Minibinder variants against ferredoxin:thioredoxin reductase

The target was ferredoxin:thioredoxin reductase.

Target sequence: MNGIEEARRFVERVARRRGWAINPDERFVSFLVEGLARQRDRHGYYLCPCRESWEDREKDRDVVCPCVYAEADIAEYGQCFCGLFFSREAAREGREARSIPERRPPERCP

Starting binder sequence: DEERRRRARRIARRMIERLREELEDLPDDVEAAKEALYRFVEEILEEFPDALTEHELHQITAMKKFLKMFNSPRNARFFLRRLLAIFDDDQ

This is the structural model for those sequences.
């Protein structure tokens, strides 16, 4: 089983468990899923494909997908920071992923 | 056909190395860095579409949209690394 396929199944499981939709833009999702697969290959876990790594699992813990910020971002903006997960409403409305403010405190960023 | 692809990829690799040097010298201005990356992506799509695999074209198209989403200087290194990796034939 290739790592990209495993990453996609992981994303599907997360969305199902959390009650989120996956961004309907399949090309964009494929780009992010491949990013997750690379992060797992490099670090051994699905680190956020949109954030820089400390190269330290403990320091990166808050941005292991789904990051600890995703629920609040989806509630407030309809999407997570990377645009991978949407609220079901945002997905039904056909919203596109957009730039949202970084919720990660600056002191926790590399 | 294959010879054309090989020549085009050699040219693209030279452009990538030039871009790497240019980005090393860019100011700390996130918008300037994003503009340079966006222009580079547009140039590849316009001049070398036939040299790209379907996967590479898909990735570059998605990256073009992705570049428009971010206003964070922390992401510039990640985006550059991701862009450059698209052209790694052996990876």
């Amino acid at each position: 089983m290739n790592g990209i396929e495993e990453a996609r199944r992981f994303v599907e499981r997360v969305a199902r468990r959390r009650g989120w939709a996956i961004n309907p833009d399949e090309r964009f999702v494929s780009f992010l899923v491949e990013g997750l697969a690379r992060q797992r290959d490099r670090h051994g876990y699905y680190l956020c494909p949109c954030r820089e790594s400390w190269e330290d699992r403990e320091k990166d813990r808050d941005v292991v997908c789904p990051c600890v910020y995703a629920e609040a971002d989806i509630a407030e903006y309809g999407q997570c920071f990377c645009g991978l997960f949407f609220s079901r409403e945002a997905a039904r409305e056909g919203r596109e992923a957009r730039s949202i403010p970084e919720r990660r405190p600056p002191e926790r960023c590399p | 056909d294959e010879e054309r692809r090989r020549r085009a990829r050699r040219i693209a690799r030279r452009m990538i190395e030039r871009l790497r040097e240019e980005l090393e010298d860019l100011p700390d201005d996130v918008e300037a860095a994003k503009e340079a990356l966006y222009r580079f992506v547009e140039e590849i799509l316009e001049e070398f579409p036939d040299a790209l695999t379907e996967h590479e074209l898909h990735q570059i198209t998605a990256m073009k949209k992705f570049l428009k989403m971010f206003n964070s200087p922390r992401n510039a290194r990640f985006f550059l690394r991701r862009l450059l990796a698209i052209f790694d034939d052996d990876q």

All structures were predicted, and every binding outcome was computed from their interfaces rather than measured.

The first variant changed His58 to Glu and Ala62 to Gln, both in binder helix 3, and predicted binding improved. His58 had lain against target Arg27 and hydrogen-bonded to its backbone, whereas Glu58 paired with its positive charge. Ala62 had touched only target Phe31, but the longer Gln also reached Arg27 and Phe28 and hydrogen-bonded to the Phe28 backbone. Either substitution could have supplied the gain, and the pair became the working design.

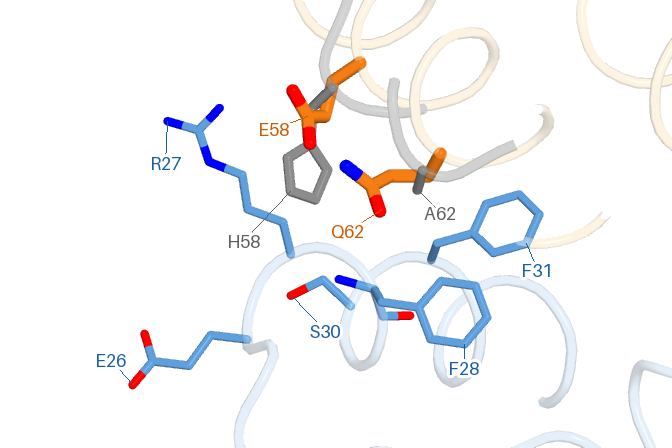
His58 to Glu and Ala62 to Gln beside target Arg27, Phe28 and Phe31, with old side chains gray, new ones orange and target residues blue. Here and below, any dashes link polar atoms that lie close in one sampled model; the discussion ignores those that don't recur across predictions.

Arg82 to Met, in helix 4, was neutral for modelled binding and was not kept. Met still rested on target Phe31, giving up a hydrogen bond to its backbone but removing a positive charge near target Arg38. The two effects may have cancelled.

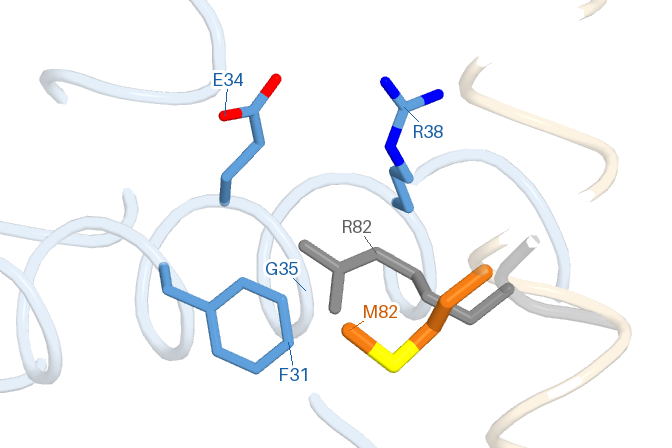
Arg82 to Met near target Phe31 and Arg38.

The His55 to Met form, altered in helix 3, was predicted to grip the target less tightly. His55 had hydrogen-bonded to target Glu34, which the nonpolar Met could not do, and binder Arg77 also lost its salt bridge to target Glu52. Position 55 appeared to need a hydrogen-bond donor, and His stayed.

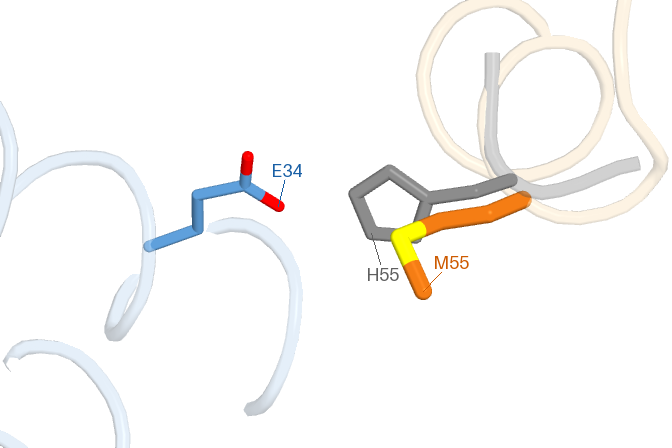
His55 to Met beside target Glu34.

Combining Glu58 to Lys, Asn71 to Pro, Arg74 to Glu and Phe78 to Gly greatly destabilized the predicted complex, and the variant was dropped. It could not be placed reliably on the target, so its contacts were unknown. Plausibly, Lys58 repelled target Arg27, Pro71 removed the binder loop's hydrogen bonds to target Ser99 and Ile100, and helix 4 lost its packing against target Pro49, Cys50 and Cys109.

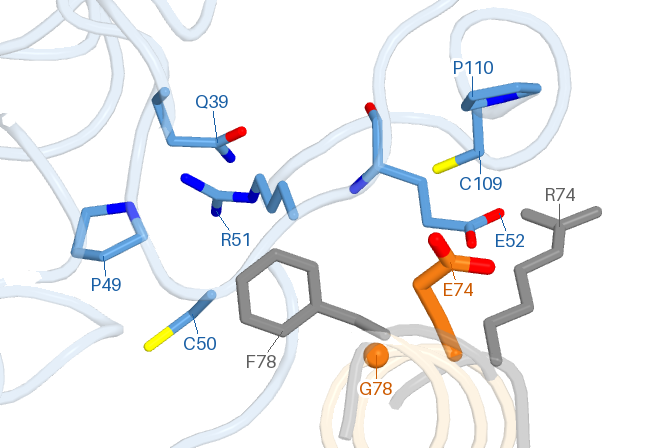
Phe78 to Gly and Arg74 to Glu, overlaid on the earlier design's pose, near target Pro49, Cys50 and Cys109.

Against the working design, binder Asp25 to Glu came out about equal in computed binding. Neither acid made lasting contact with the target from this loop, and Asp was retained.

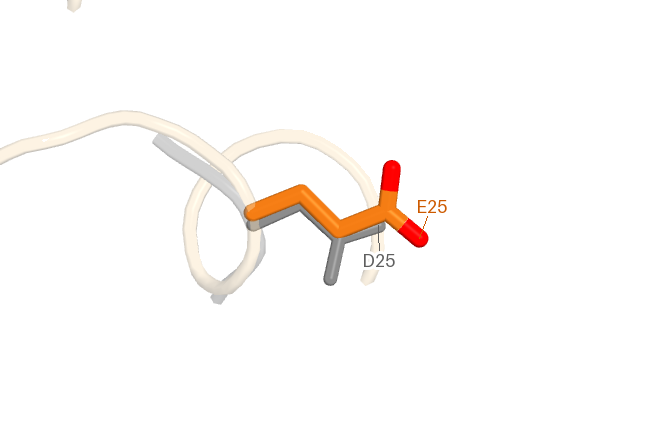
Binder Asp25 to Glu, with no target residue close enough to draw.

Modelling Phe78 to Val, in helix 4, suggested better binding. The ring had sat on target Pro49 and Cys50, while Val lay along Cys50, Arg51 and Glu52. A compact nonpolar group seemed to fit this target loop better, and Val78 joined the working design.

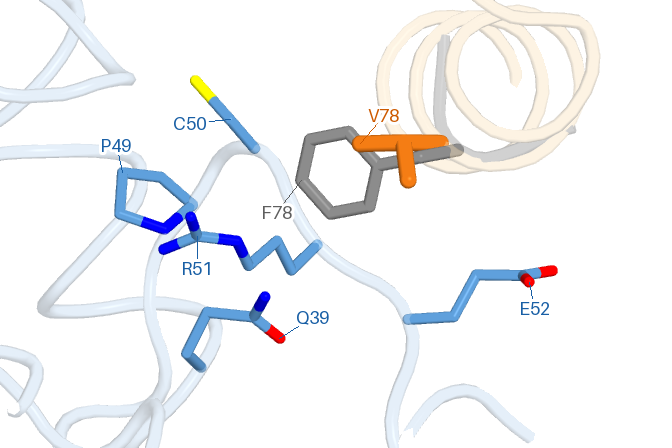
Phe78 to Val against target Pro49, Cys50, Arg51 and Glu52.

With Glu58 to Gln and Lys68 to Glu, both in helix 3, predicted binding deteriorated. Gln58 still touched target Arg27 but had no charge for the salt bridge, while residue 68 only grazed target Ser99 in either form. The lost ion pair was the likelier cause, though it was not tested alone. Neither substitution was kept.

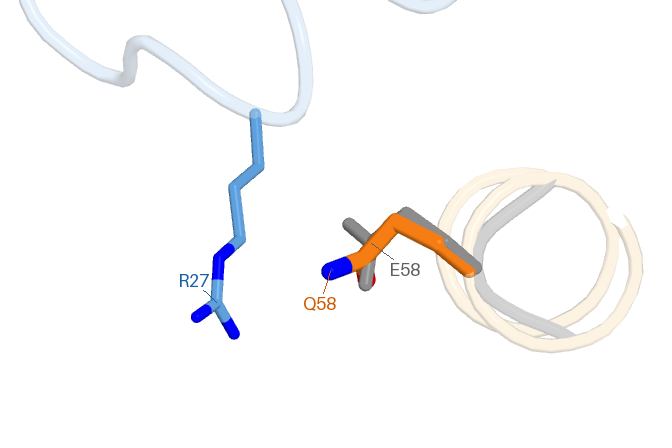
Glu58 to Gln beside target Arg27.

Ser72 to Glu, in the loop between helices 3 and 4, was computed to be destabilizing and was discarded. Ser had made no stable target contact, and Glu just reached target Glu102. Repulsion between the acids was possible, but so faint a contact explained little.

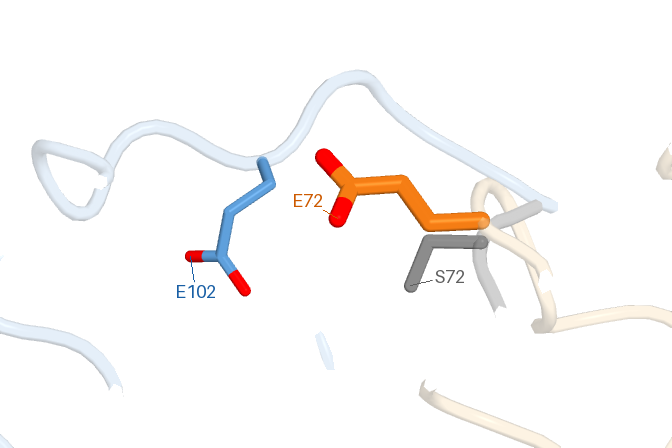
Ser72 to Glu near target Glu102.

A variant carrying Glu58 to Gln, Asn71 to Thr, Val78 to Gln and Arg82 to Ser was expected to hold the target far less tightly. The salt bridge to target Arg27 and the hydrogen bond to the target Ile100 backbone disappeared. Gln78 retained only Arg51 of its three target neighbors, and the short Ser82 fell out of contact. The losses probably added up, and the working design stood.

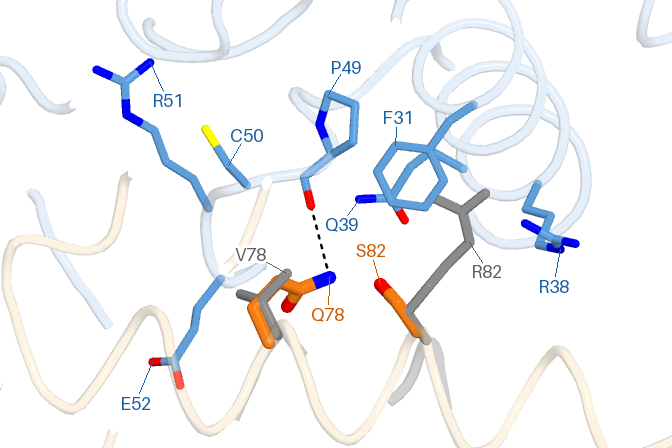
Val78 to Gln and Arg82 to Ser near target Phe31, Arg38, Cys50 and Arg51.

Gln59 to Glu, in helix 3, together with Arg82 to Thr destabilized the modelled complex. Gln59 had hydrogen-bonded to target Glu34, whereas Glu put a like charge beside it, though it also paired with target Arg38. Thr82 kept only the packing on target Phe31. Either the repulsion or the shorter side chain may have been responsible, and both substitutions were dropped.

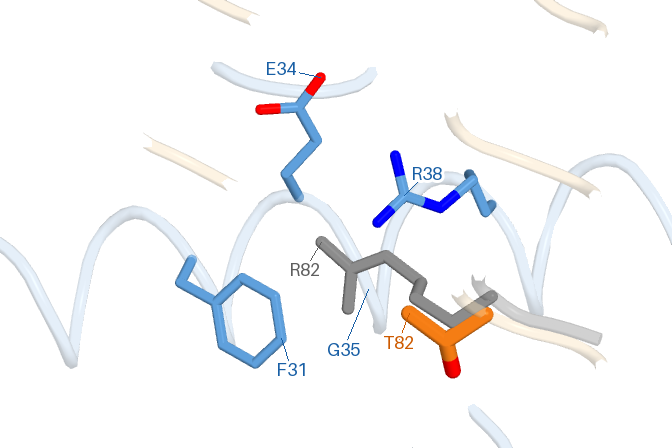
Arg82 to Thr near target Phe31 and Arg38.

The variant with Asn71 to Arg, Arg77 to Leu, Arg82 to Lys and Ile86 to Val fell below the working design in predicted binding and was set aside. Arg71 bonded to target Ser99 in place of the Ile100 backbone. Leu77, in helix 4, could not sustain the salt bridge to target Glu52, and Lys82 moved from target Phe31 to Pro49. Residue 86 stayed clear of the target, which pointed to the other three.

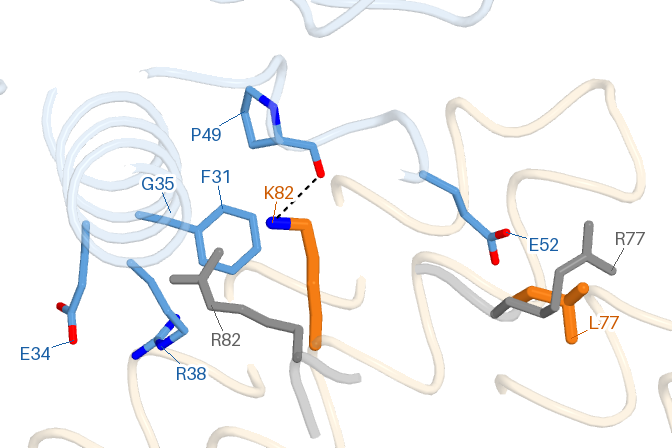
Arg82 to Lys and Arg77 to Leu near target Phe31, Pro49 and Glu52.

Calculations on Gln62 to Lys, Asn71 to Gln, Arg74 to Val and Ala85 to Met suggested much poorer binding, and none was adopted. No dependable bound arrangement emerged, leaving the cause uncertain. One suspect was Lys62, which brought a positive charge to a site where Gln had nestled against target Arg27, Phe28 and Phe31.

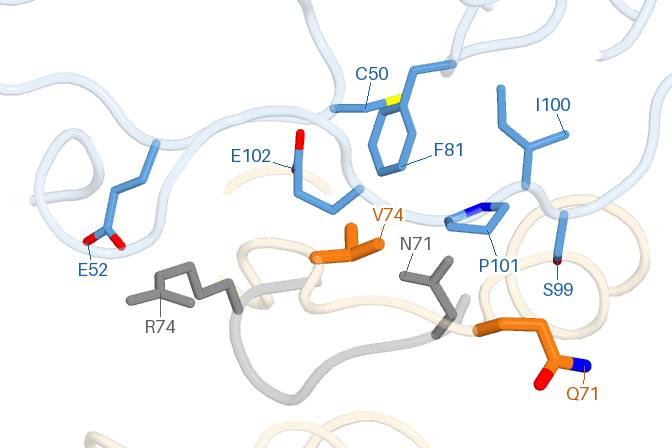
Asn71 to Gln and Arg74 to Val near target Glu52, Ser99 and Ile100.

For Glu58 to Gln with Arg77 to Phe, the prediction was that binding worsened. Gln58 only brushed target Arg27 and Ser30, and Phe77 scarcely met target Glu52. Two salt bridges had gone with little packing in return, a likely reason for the decline. The charged residues stayed.

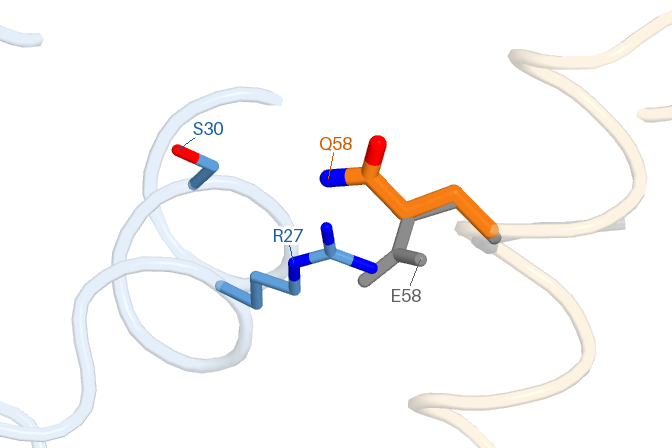
Glu58 to Gln near target Arg27 and Ser30.

Arg77 to Lys alone was unfavorable for computed binding and was not kept. Both residues lay against target Glu52 and formed a salt bridge with it, so the contacts did not explain the difference. Arginine's broader, multi-donor head group may have suited the carboxylate better.

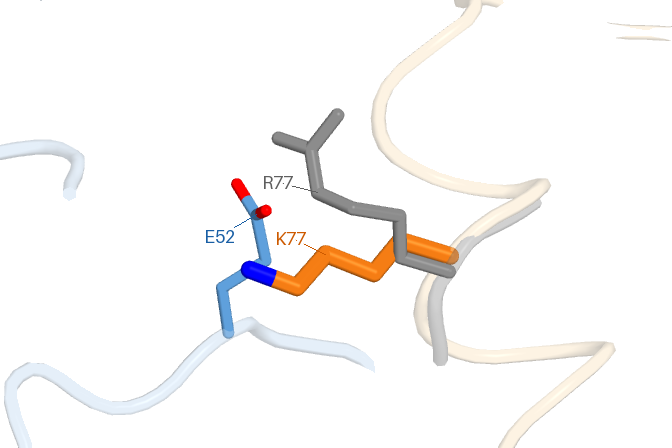
Arg77 to Lys beside target Glu52.

The Asn71 to Glu form was predicted to have a weaker grip. Asn had hydrogen-bonded to the backbone of target Ile100, while Glu bonded to and leaned on Ser99. Every replacement tried here that could be placed had lost the Ile100 bond, suggesting that the short amide fitted it particularly well. Asn71 remained.

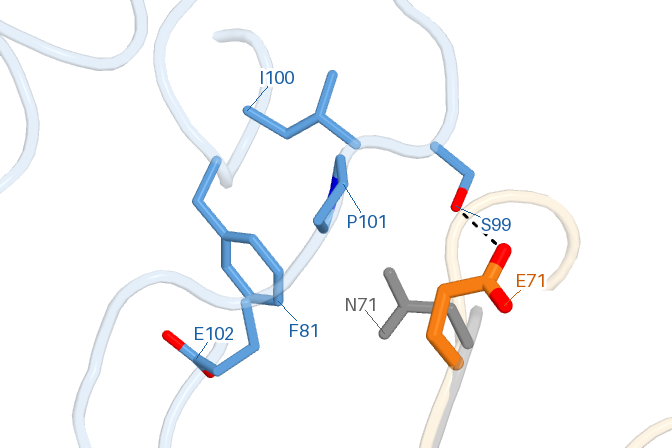
Asn71 to Glu near target Ser99 and Ile100.

Together, Glu58 to Asp, Phe66 to Leu, Met69 to Thr and Ala85 to Val made the predicted complex less stable and were rejected. Asp58 preserved the salt bridge to target Arg27, and Val85 gained packing on target Arg38. In helix 3, however, Leu66 traded target Cys50 for Phe28, and Thr69 lost target Phe28 and Cys82, keeping only Ala97 and Arg98. Shrinking these two side chains may have left the nonpolar center underfilled.

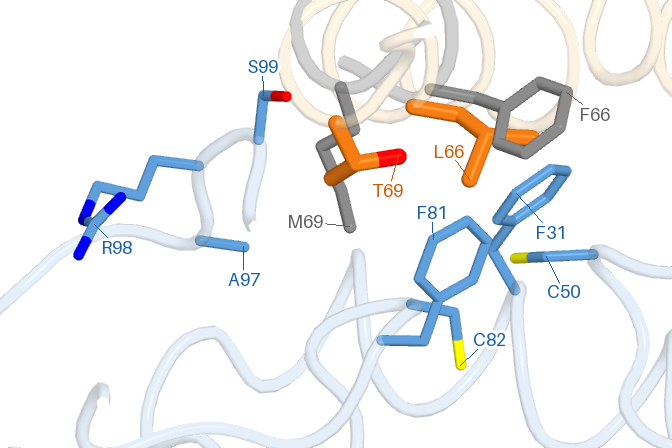
Met69 to Thr and Phe66 to Leu near target Phe31, Cys50, Cys82, Ala97 and Arg98.

Compared with the working design, Met63 to Leu, Met69 to Leu, Arg82 to Met and Ala85 to Asp gave higher predicted binding, and all were carried forward. In helix 3, Leu63 stayed on target Phe31, while Leu69 kept all of Met's packing and added a backbone hydrogen bond to target Ser99. In helix 4, Met82 spanned target Phe31, Pro49 and Cys50. Where Ala85 had hardly reached target Arg38, Asp lay against it, made a backbone hydrogen bond with it and paired with target Arg42. Binder Asp88 also gained a salt bridge to Arg38. Exchanging a positive charge for a negative one near these arginines plausibly helped, but no single substitution could be credited, and Met82 alone had earlier been neutral.

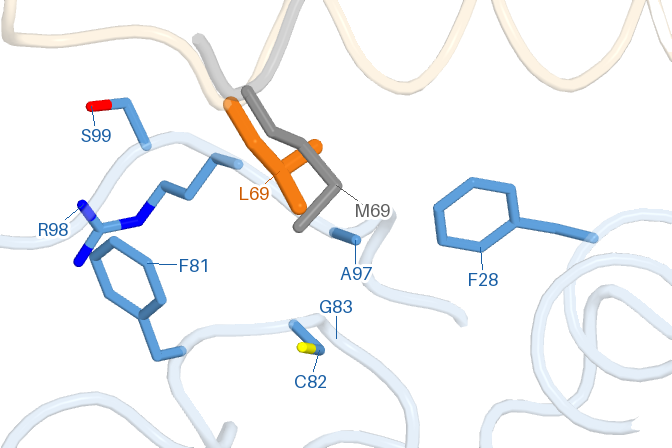
Met69 to Leu among target Phe28, Cys82, Ala97, Arg98 and Ser99.

Modelling Gln62 to Met with Leu69 to Met indicated poorer binding, so neither was retained. Both positions kept their packing partners, but the hydrogen bond to the target Phe28 backbone and the backbone bond to target Ser99 vanished. Binder Asp88 and Gln91 also let go of target Arg38. Packing alone apparently did not make up for the polar contacts.

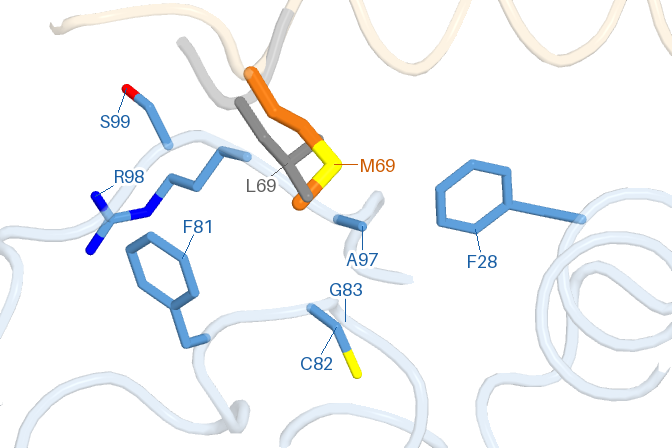
Leu69 to Met among target Phe28, Cys82, Ala97, Arg98 and Ser99.

The best design overall carried Glu58, Gln62, Leu63, Leu69, Val78, Met82 and Asp85. It had a confidently modelled interface and was predicted to bind far better than the start.

Final binder sequence: DEERRRRARRIARRMIERLREELEDLPDDVEAAKEALYRFVEEILEEFPDALTEHELEQITQLKKFLKLFNSPRNARVFLRMLLDIFDDDQ

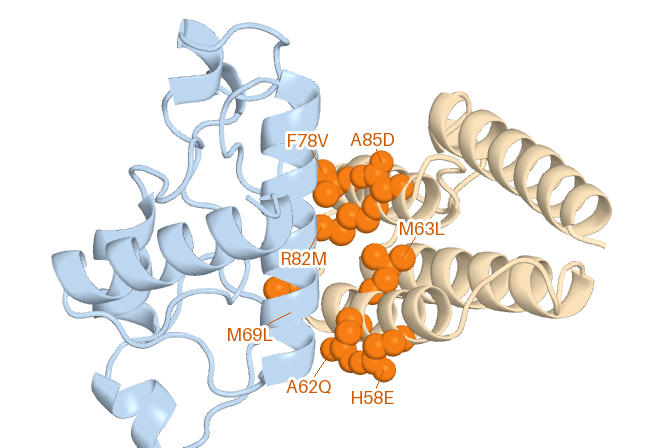
The final complex, with the target pale blue, the binder pale orange and side chains that differ from the start as orange spheres.

The predictions favored nonpolar cover for target Phe28, Phe31, Pro49, Cys50 and Cys82, supplied by binder Leu63, Phe66, Leu69, Met82 and a compact Val78. They also favored specific polar partners: His55 for target Glu34, Gln62 for the target Phe28 backbone, Asn71 for target Ser99 and Ile100, and Arg77, even over Lys, for target Glu52. Acids at binder positions 85 and 88 complemented target Arg42 and Arg38. Glu58 appeared to suit target Arg27, although it was never tested alone and its salt bridge was not among the final model's contacts.

The predictions argued against replacing those polar partners with nonpolar residues and against acids at binder positions 71 and 72. Less certainly, since the evidence came from combined substitutions, they disfavored short polar residues at 69 and 82, an acid at 59 beside target Glu34, and lysine at 58 or 62 near target Arg27.